A tyrosine on a target loop, with a proline and a phenylalanine nearby, marks the site considered here. The target is the nucleotidyl transferase AbiEii toxin of a type IV toxin-antitoxin system from Microbacteriaceae, and the binder is a nanobody. All structures and effects on binding are computed predictions, not laboratory measurements.

Target: MTILGADDEGKLRALLDSLGYDLEPSILIGGWATNARVGGEISHDIDLIITEQSLRQRLPERLTEYSENALHSGGKKARGNADGVHVDAYFPHESKLGNKLRLDVAVLTNYVDPNFKVEGWFMLTLDAHIATKIAALIDRHSTEKGKKDARELVALIDKGGDAEKVIEVLIAASDGPKEDVVVYIRTMFELLPKLAGLNQKQRRHYADLAREWSEEARRQTGGFETQHQEPTLPPSPATPPVSGTKARRNGSSRR

Starting nanobody: QVQLQESGGGLVQPGGSLRLSCAASGRTFRVSIMGWFRQAPGKGREFVASIEPVTGVTDYTDSVKGRFTISRDNAKNTMYLQMNNLKPEDTATYYCARISPYYDPRPVESVDHWGQGTQVTVSS

Computed backbone of the complex, before any changes:
């Protein structure tokens, strides 16, 4: 980890604020969006979703070394530089976040937090932001960035991550079978203890959360069960989460 | 903090047209799902149409498809409902609505802010 002086962090935050106003009403994602919600580690990259075509047309004038590149997930994103900082911009009709768990950016723009704006930036809801961090963790868990992703996920989940809402976003935005969300949720909870360095108390707490989130993922994805048997579930010592109102954005996209 | 103000209602003969407008205050309009609901006398509020903030994807209740068009102008913080070929059963108070994340736009429970309403009366 590079140690930054107060002046360097101040310059990064001033740049972030300037971009937010220049690109309003774009959506901040990635590490700076985590920092805005839970503090902690800063980011050396700026990641954002462009919400209007006129803003996309301004990017080459605002960023140096500008290019639009194909994604492995399909579609493309923009990359550029502002004052020595890498900037990635995603486009609702052309981009997905993640390579394995791929989240449709167009769907994510329906999950903006109406009550959380920082300078010029809009933000995803806490739970939609968690969904994007899960996708990042799945891609890069074997790297140093994956350890940071795991620590950020723990902080965001502890801030108030809601299993029902996170899983709704994953199902709505994922371009794969909704049943894969069960696997991704399980995988995240298997990765977090080691990658985030959880202590024994946190590991017990996260074991309970893993059961709760897995049960909720199965509830939202397992609507074809037979009438006379309970679903086959892993053994669980914890009480299942109470079934709530189904997420209204589940399933097919709105058109 | 958010205020929604409808205009454009009135009295019109069957087969006529009206255009409703919804002016939104605040900065969240450009990133919010917006919709129109209506309430006929003695009935509950019902979904008419919705429009997504960034993609522009629209949805309509079956009884208005092909006759009504929802649109938005994000630069003006304004949403519109163009109503053509109006019928007596379209008579209602029409409400502009901001729709919460996580909710299907159709149920009234999905609305986190309502406008004051504007009356549309279709009568000879």
């Amino acid at each position: 980890m590079t140690i930054l002086g107060a002046d360097d962090e101040g310059k990064l935050r001033a740049l972030l604020d300037s971009l937010g106003y220049d690109l309003e009403p774009s959506i901040l994602i990635g590490g700076w969006a985590t920092n805005a919600r839970v503090g902690g580690e800063i980011s050396h990259d700026i990641d954002l979703i462009i919400t209007e075509q006129s803003l996309r047309q301004r990017l080459p004038e605002r960023l140096t070394e500008y290019s639009e590149n194909a994604l492995h997930s399909g579609g493309k994103k923009a990359r550029g530089n502002a004052d020595g900082v890498h900037v990635d911009a995603y486009f609702p009709h052309e981009s997905k976040l993640g390579n394995k768990l791929r989240l449709d950016v167009a769907v994510l723009t329906n999950y903006v937090d109406p009550n959380f704006k920082v300078e010029g930036w809009f933000m995803l809801t806490l739970d939609a932001h968690i969904a994007t961090k899960i996708a990042a963790l799945i891609d890069r868990h074997s790297t140093e960035k994956g350890k940071k992703d795991a620590r950020e996920l723990v902080a965001l989940i502890d801030k108030g991550g809601d299993a029902e809402k996170v899983i709704e976003v994953l199902i709505a935005a994922s371009d794969g079978p909704k049943e894969d969300v069960v696997v991704y949720i399980r995988t995240m909870f298997e990765l977090l203890p080691k990658l985030a360095g959880l202590n024994q108390k946190q590991r017990r707490h996260y074991a309970d959360l893993a059961r709760e989130w897995s049960e909720e993922a199965r509830r939202q994805t397992g609507g074809f069960e037979t009438q006379h048997q309970e679903p086959t579930l892993p053994p669980s010592p914890a009480t299942p989460p109470v079934s709530g109102t189904k997420a209204r954005r589940n399933g097919s996209s709105r058109r | 903090q958010v205020q929604l103000q409808e205009s454009g209602g009135g009295l019109v003969q069957p087969g006529g047209s009206l255009r409703l407008s919804c002016a939104a205050s605040g900065r969240t309009f450009r990133v919010s799902i917006m919709g129109w609901f209506r309430q006929a006398p003695g009935k509950g509020r019902e979904f008419v149409a919705s429009i997504e903030p960034v993609t522009g994807v629209t949805d309509y209740t079956d009884s208005v498809k092909g006759r009504f068009t929802i649109s938005r102008d994000n630069a003006k913080n304004t949403m519109y409902l163009q109503m053509n070929n109006l019928k007596p059963e379209d008579t209602a108070t029409y409400y502009c609505a901001r729709i919460s994340p996580y909710y299907d736009p159709r149920p009234v429970e999905s609305v986190d802010h309502w406008g004051q309403g504007t009356q549309v009366t279709v009568s000879s």

Numbering runs sequentially along each chain, without an antibody scheme. Each trial applies swaps to the reference, meaning the best design so far.

## Trial 1: All three loops

R27V+V57Q+P101E+Y103W underperforms badly in silico. In the reference, binder Arg27 forms a salt bridge with target Glu24, and binder Pro101 rests against target Tyr111, Pro114 and Thr125. The variant cannot be placed reliably. Removing a charge pair or putting a carboxylate against those rings may be responsible, but no swap is isolated.

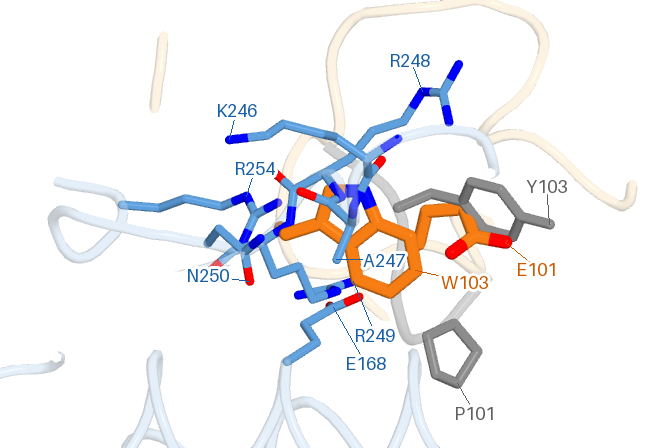
Y103W and P101E overlaid on the reference pose, with old side chains gray, new ones orange, and target residues including Glu168, Arg248 and Arg249 blue. Each close-up shows one of several predicted models, with close polar atoms joined by dashes; the text follows the consensus of the predictions, so the two can differ.

## Trial 2: Late in CDR3

P107L is predicted to be helpful and is carried forward. Neither side chain holds a steady contact with the target, although binder Tyr102 gains a backbone-to-backbone hydrogen bond with target Arg249. Proline restricts the backbone, so replacing it may let CDR3 settle differently.

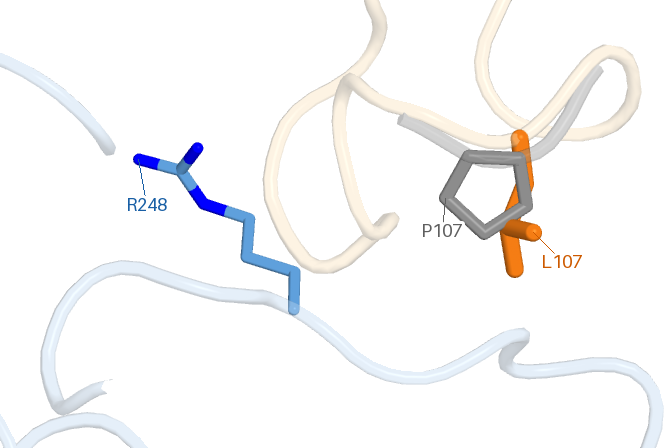
P107L near target Arg248.

## Trial 3: Charge reversal in CDR2

E52R comes out far behind in the prediction. Binder Glu52 hydrogen-bonds to target Asn110, whereas arginine only lies against it. The nanobody shifts: its Arg98 reaches target Pro114 and Asn115, but its Tyr102 loses both its packing with target Tyr111 and its hydrogen bond to Thr125. The cost may lie in this rearrangement.

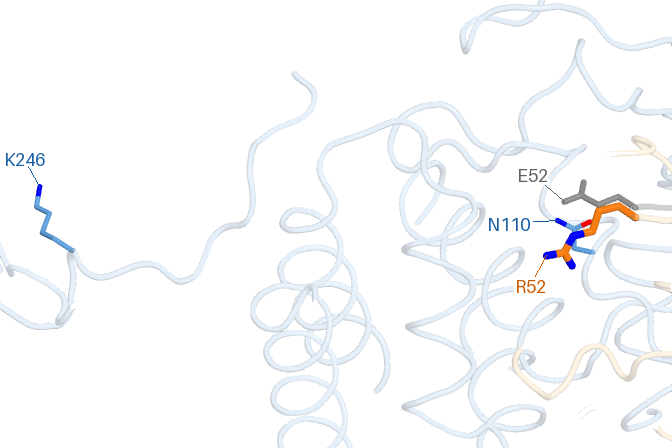
E52R with target Asn110 and Lys246.

## Trial 4: A CDR3 serine

S100N is expected to give a much weaker binder. Binder Ser100 has no stable target partner, yet the variant finds no dependable placement. The contacts do not explain this.

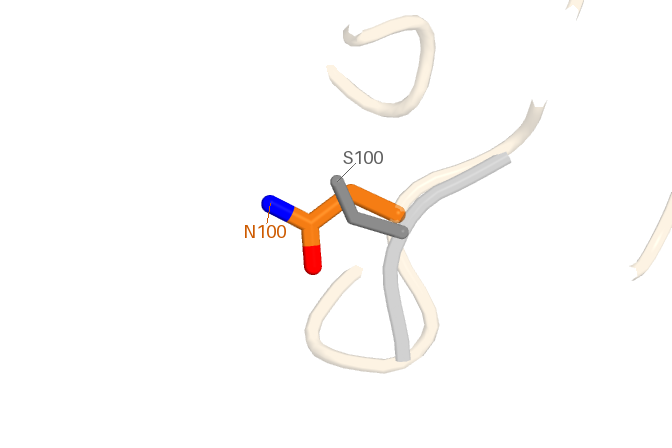
S100N overlaid on the reference pose, with no target residue close enough to draw.

## Trial 5: Exchanging aromatics

T28W+E52R+P53Q+Y102N outperforms the reference in silico and replaces it. In CDR1, Thr28 only grazes target Pro114 and Phe122, while tryptophan lays its broad ring against both. Binder Arg52 now hydrogen-bonds to target Asn110, and Gln53 has no lasting contact. Binder Asn102 keeps only target Lys165 from the tyrosine's many partners.

The pose moves, again bringing binder Arg98 to target Pro114 and Asn115. The tryptophan may offset the lost tyrosine, but credit belongs to the whole set. Notice that E52R, predicted to be harmful alone, is accommodated here.

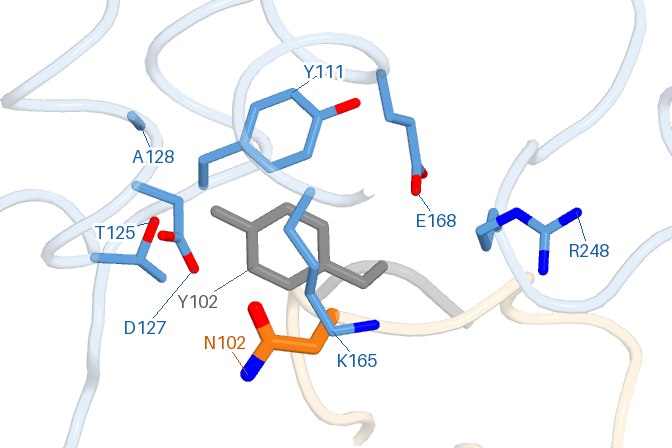
Y102N among target Tyr111, Thr125, Lys165 and Glu168.

## Trial 6: Moving a positive charge

R27Q+I33K+V57T+Y103V is predicted to be very harmful, with no trustworthy pose. In the reference, binder Arg27 leans on target Glu24 and Phe122, Ile33 skims target Asn110, and the other two lack steady contacts. The CDR1 swaps are therefore plausible, unproven causes.

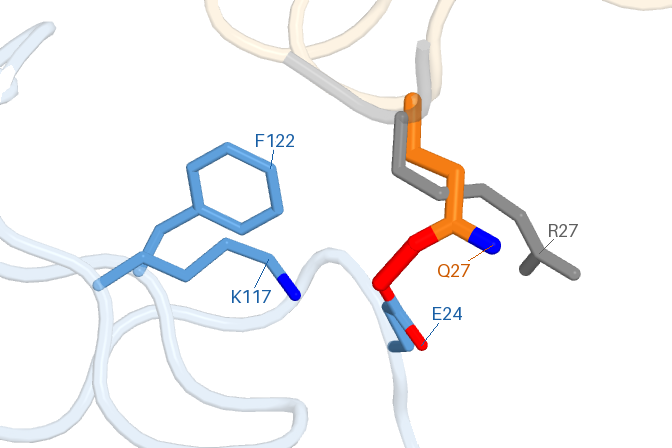
R27Q with target Glu24, Lys117 and Phe122.

## Trial 7: Both CDR1 arginines

R27V+R30N+N102L+L107Q falls far behind in the prediction. Binder Arg27 contacts target Glu24, and binder Arg30 forms a salt bridge with target Glu52 while touching Pro25. Short, neutral replacements cannot supply the same reach or charge, which may be why no reliable complex emerges.

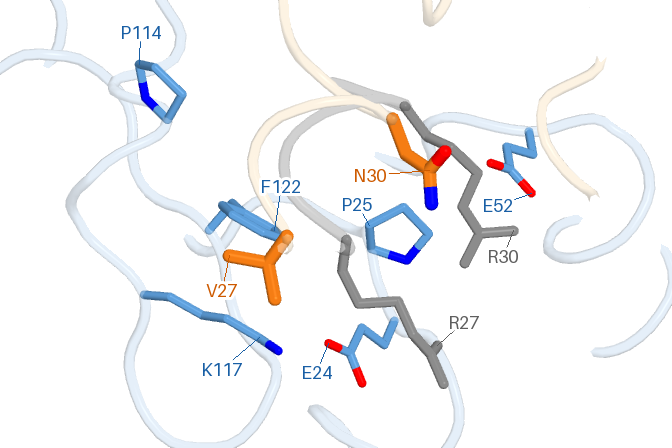
R27V and R30N overlaid on the reference pose near target Glu24, Pro25, Glu52 and Phe122.

## Trial 8: CDR2 and CDR3 together

With R52K+V57L+P101L+L107H, the nanobody is expected to be a far weaker binder. Its placement becomes uncertain. In the reference, binder Arg52 hydrogen-bonds to target Asn110, and Pro101 fits against target Tyr111, Pro114 and Thr125. Leucine lacks proline's compact, rigid ring and may fit poorly, though the other swaps could contribute.

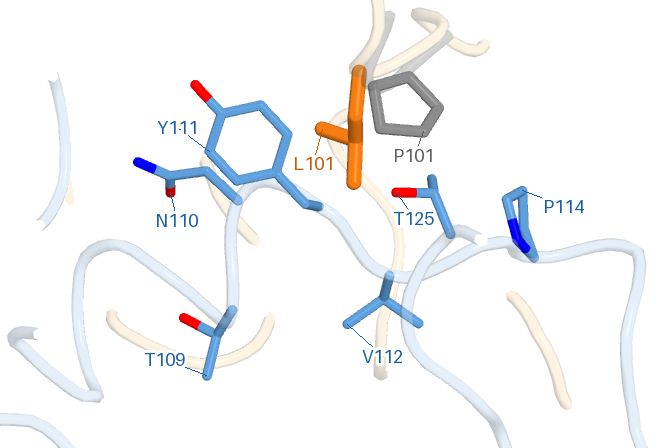
P101L overlaid on the reference pose beside target Tyr111, Pro114 and Thr125.

## Trial 9: Three smaller residues, one larger

I33V+R52K+V57A+D104Y underperforms heavily in silico. Binder Lys52 touches target Asn110 without arginine's hydrogen bond, and the other new side chains find no steady partner. The nanobody shifts, and its Asn102 leaves target Lys165. These small losses may add up, since nothing replaces them.

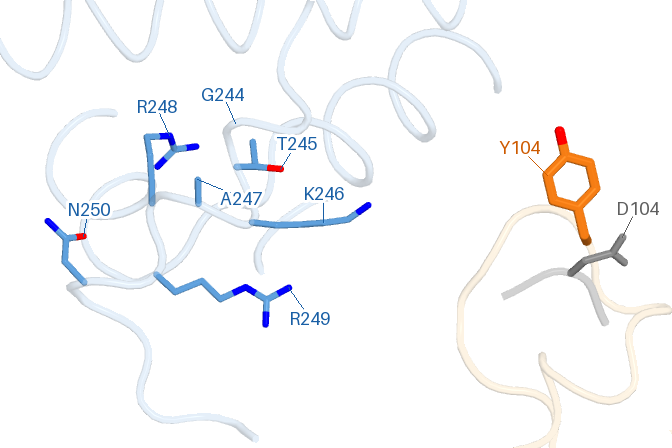
D104Y beside the target stretch from Gly244 to Asn250.

## Trial 10: Position 52 and the middle of CDR3

R52K+S100V+N102Y+Y103D comes out ahead in the prediction and becomes the reference. The restored binder Tyr102 nestles among target Tyr111, Thr125, Lys165, Glu168 and Val169, hydrogen-bonding to Thr125 and the backbone of Ala128. Tyrosine suits this mixed pocket because it offers both a ring and a hydroxyl.

Binder Lys52 again lacks the hydrogen bond to target Asn110, while Val100 and Asp103 make no steady contacts. Binder Ile33 regains target Asn110, and Pro101 loses target Pro114. The tyrosine is the likeliest contributor, although this trial does not isolate it.

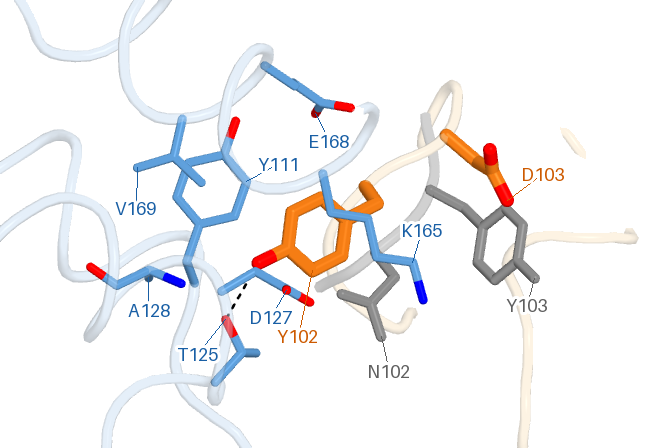
N102Y and Y103D with target Tyr111, Thr125, Ala128, Lys165 and Glu168.

## Trial 11: Four contact positions

R27Y+V54N+R98L+P101W is predicted to be strongly harmful and yields no convincing pose. The binder gives up Arg27's salt bridge to target Glu24 and Arg98's hydrogen bond to target Asn115. It also makes position 54 polar and puts a bulky ring where Pro101 meets target Tyr111. Any of these could matter.

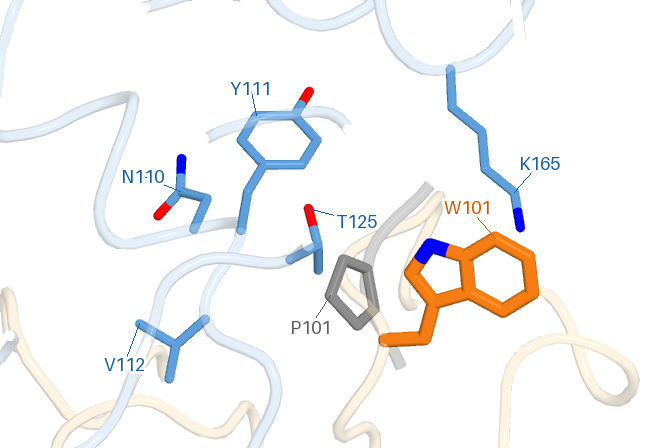
P101W overlaid on the reference pose near target Asn110, Tyr111 and Thr125.

## Trial 12: A ring in CDR2

V54F alone underperforms by a wide margin in silico. Binder Val54 sits among target Thr51, Pro92 and Thr109. Phenylalanine keeps both threonines but trades Pro92 for target Ile27. Elsewhere, binder Trp28 loses target Pro114, and binder Ile33 loses target Asn110. The ring is probably too large to fit without disturbing other contacts.

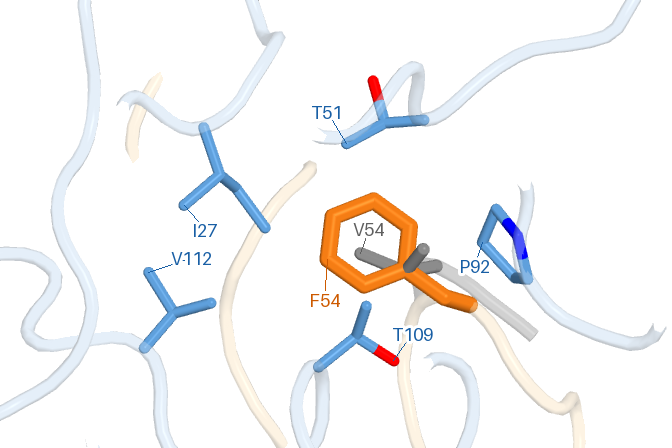
V54F among target Ile27, Thr51, Pro92 and Thr109.

## Trial 13: A CDR1 stretch and position 102

V31G+S32A+I33L+Y102N is expected to produce a much weaker binder, with no settled placement. Glycine removes the side chain with which binder Val31 covers target Pro25, Val112 and Phe122, and asparagine removes the Tyr102 ring. Since Asn102 is accommodated in trial 5, the CDR1 swaps may well share the blame.

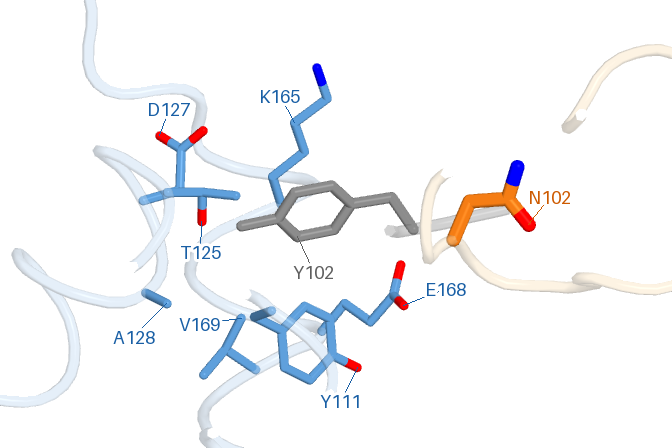
Y102N overlaid on the reference pose with target Tyr111, Thr125 and Val169.

## Trial 14: An acid at position 102

Y102D lands far behind in the prediction. The tyrosine's packing and both hydrogen bonds vanish, leaving aspartate just brushing target Glu168. Binder Trp28 and Ile33 also lose contacts. This single swap supports the value of Tyr102, though part of the penalty may come from placing a negative charge near target Glu168 and Asp127.

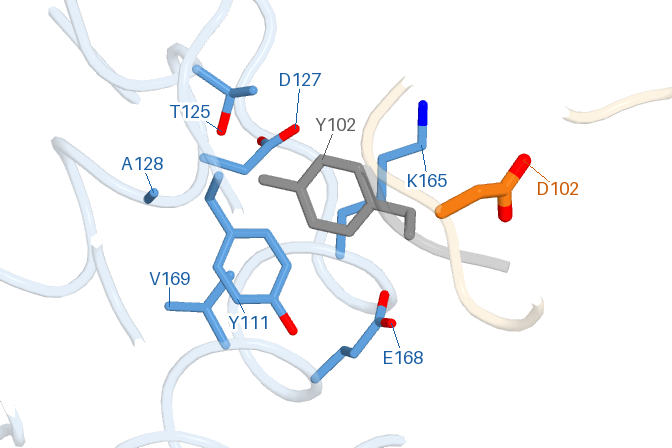
Y102D with target Tyr111, Thr125, Asp127 and Glu168.

## Trial 15: CDR1 and CDR3 together

In silico, W28T+R30K+P101S+D103R greatly underperforms the reference, and its pose is unreliable. The binder loses the Trp28 ring that covers target Pro114 and Phe122 and the Pro101 ring beside target Tyr111. Lysine retains Arg30's charge, so lost packing is a reasonable guess at the cause.

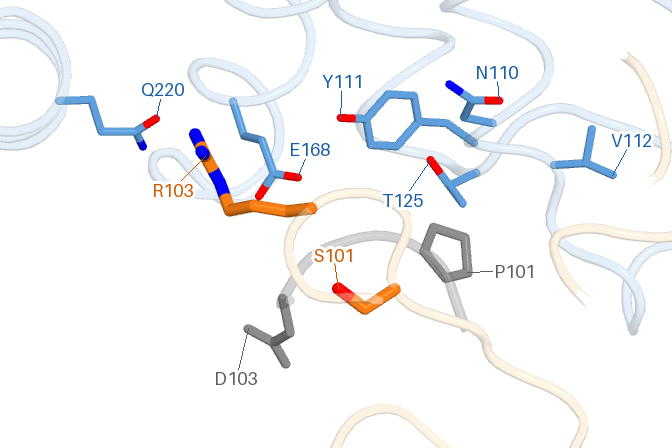
D103R and P101S overlaid on the reference pose near target Tyr111, Glu168 and Gln220.

## Trial 16: An arginine and three branched residues

S32R+V54I+R98I+Y102L is predicted to be severely harmful. The variant has no credible placement. Aliphatic side chains cannot reproduce the hydrogen bonding of binder Arg98 and Tyr102, and arginine may crowd the spot where binder Ser32 grazes target Pro114. These effects cannot be separated.

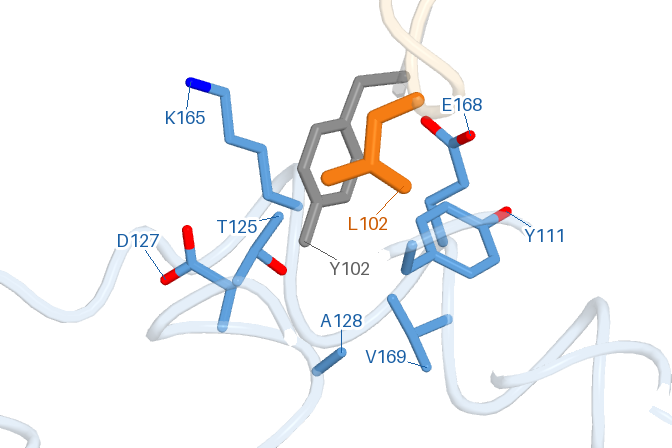
Y102L overlaid on the reference pose among target Tyr111, Thr125, Ala128 and Val169.

## The resulting design

The overall best is the trial 10 design, which comes out far ahead of the start in the prediction and has a confidently modelled interface. It carries T28W+E52K+P53Q+S100V+Y103D+P107L.

Final nanobody: QVQLQESGGGLVQPGGSLRLSCAASGRWFRVSIMGWFRQAPGKGREFVASIKQVTGVTDYTDSVKGRFTISRDNAKNTMYLQMNNLKPEDTATYYCARIVPYDDPRLVESVDHWGQGTQVTVSS

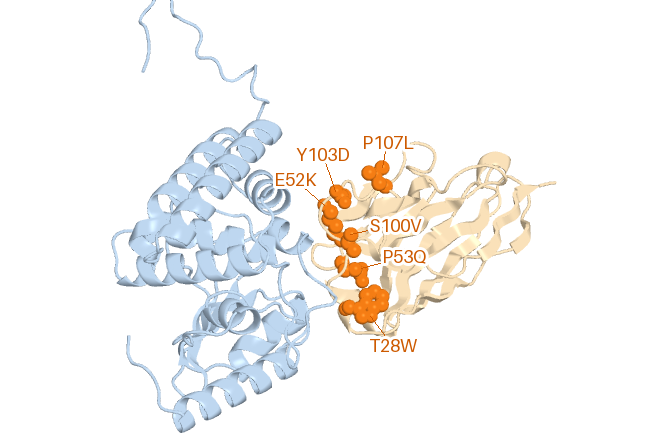
The final complex, with the target pale blue, the binder pale orange, and side chains that differ from the start as orange spheres.

## What this target wants

In CDR3, the predictions favor tyrosine at 102, packed beside target Tyr111 and hydrogen-bonded to Thr125 and the Ala128 backbone. Supporting it are the binder's compact Pro101 and its Arg98, which reaches target Asn115.

In CDR1, they favor arginines at 27 and 30 facing target Glu24 and Glu52, with a broad aromatic at 28 and valine at 31 covering the nonpolar patch around target Phe122. This evidence comes from contacts and combined swaps. In CDR2, they favor a small nonpolar residue at 54. Position 52 joins binder Ile33 against target Asn110, and its preferred side chain appears to depend on context.

The predictions argue against an acid at 102, a bulky ring at 54, asparagine at 100 and E52R on its own. Positions without steady contacts also deserve care, since single swaps at 100 and 107 move predicted binding in opposite directions.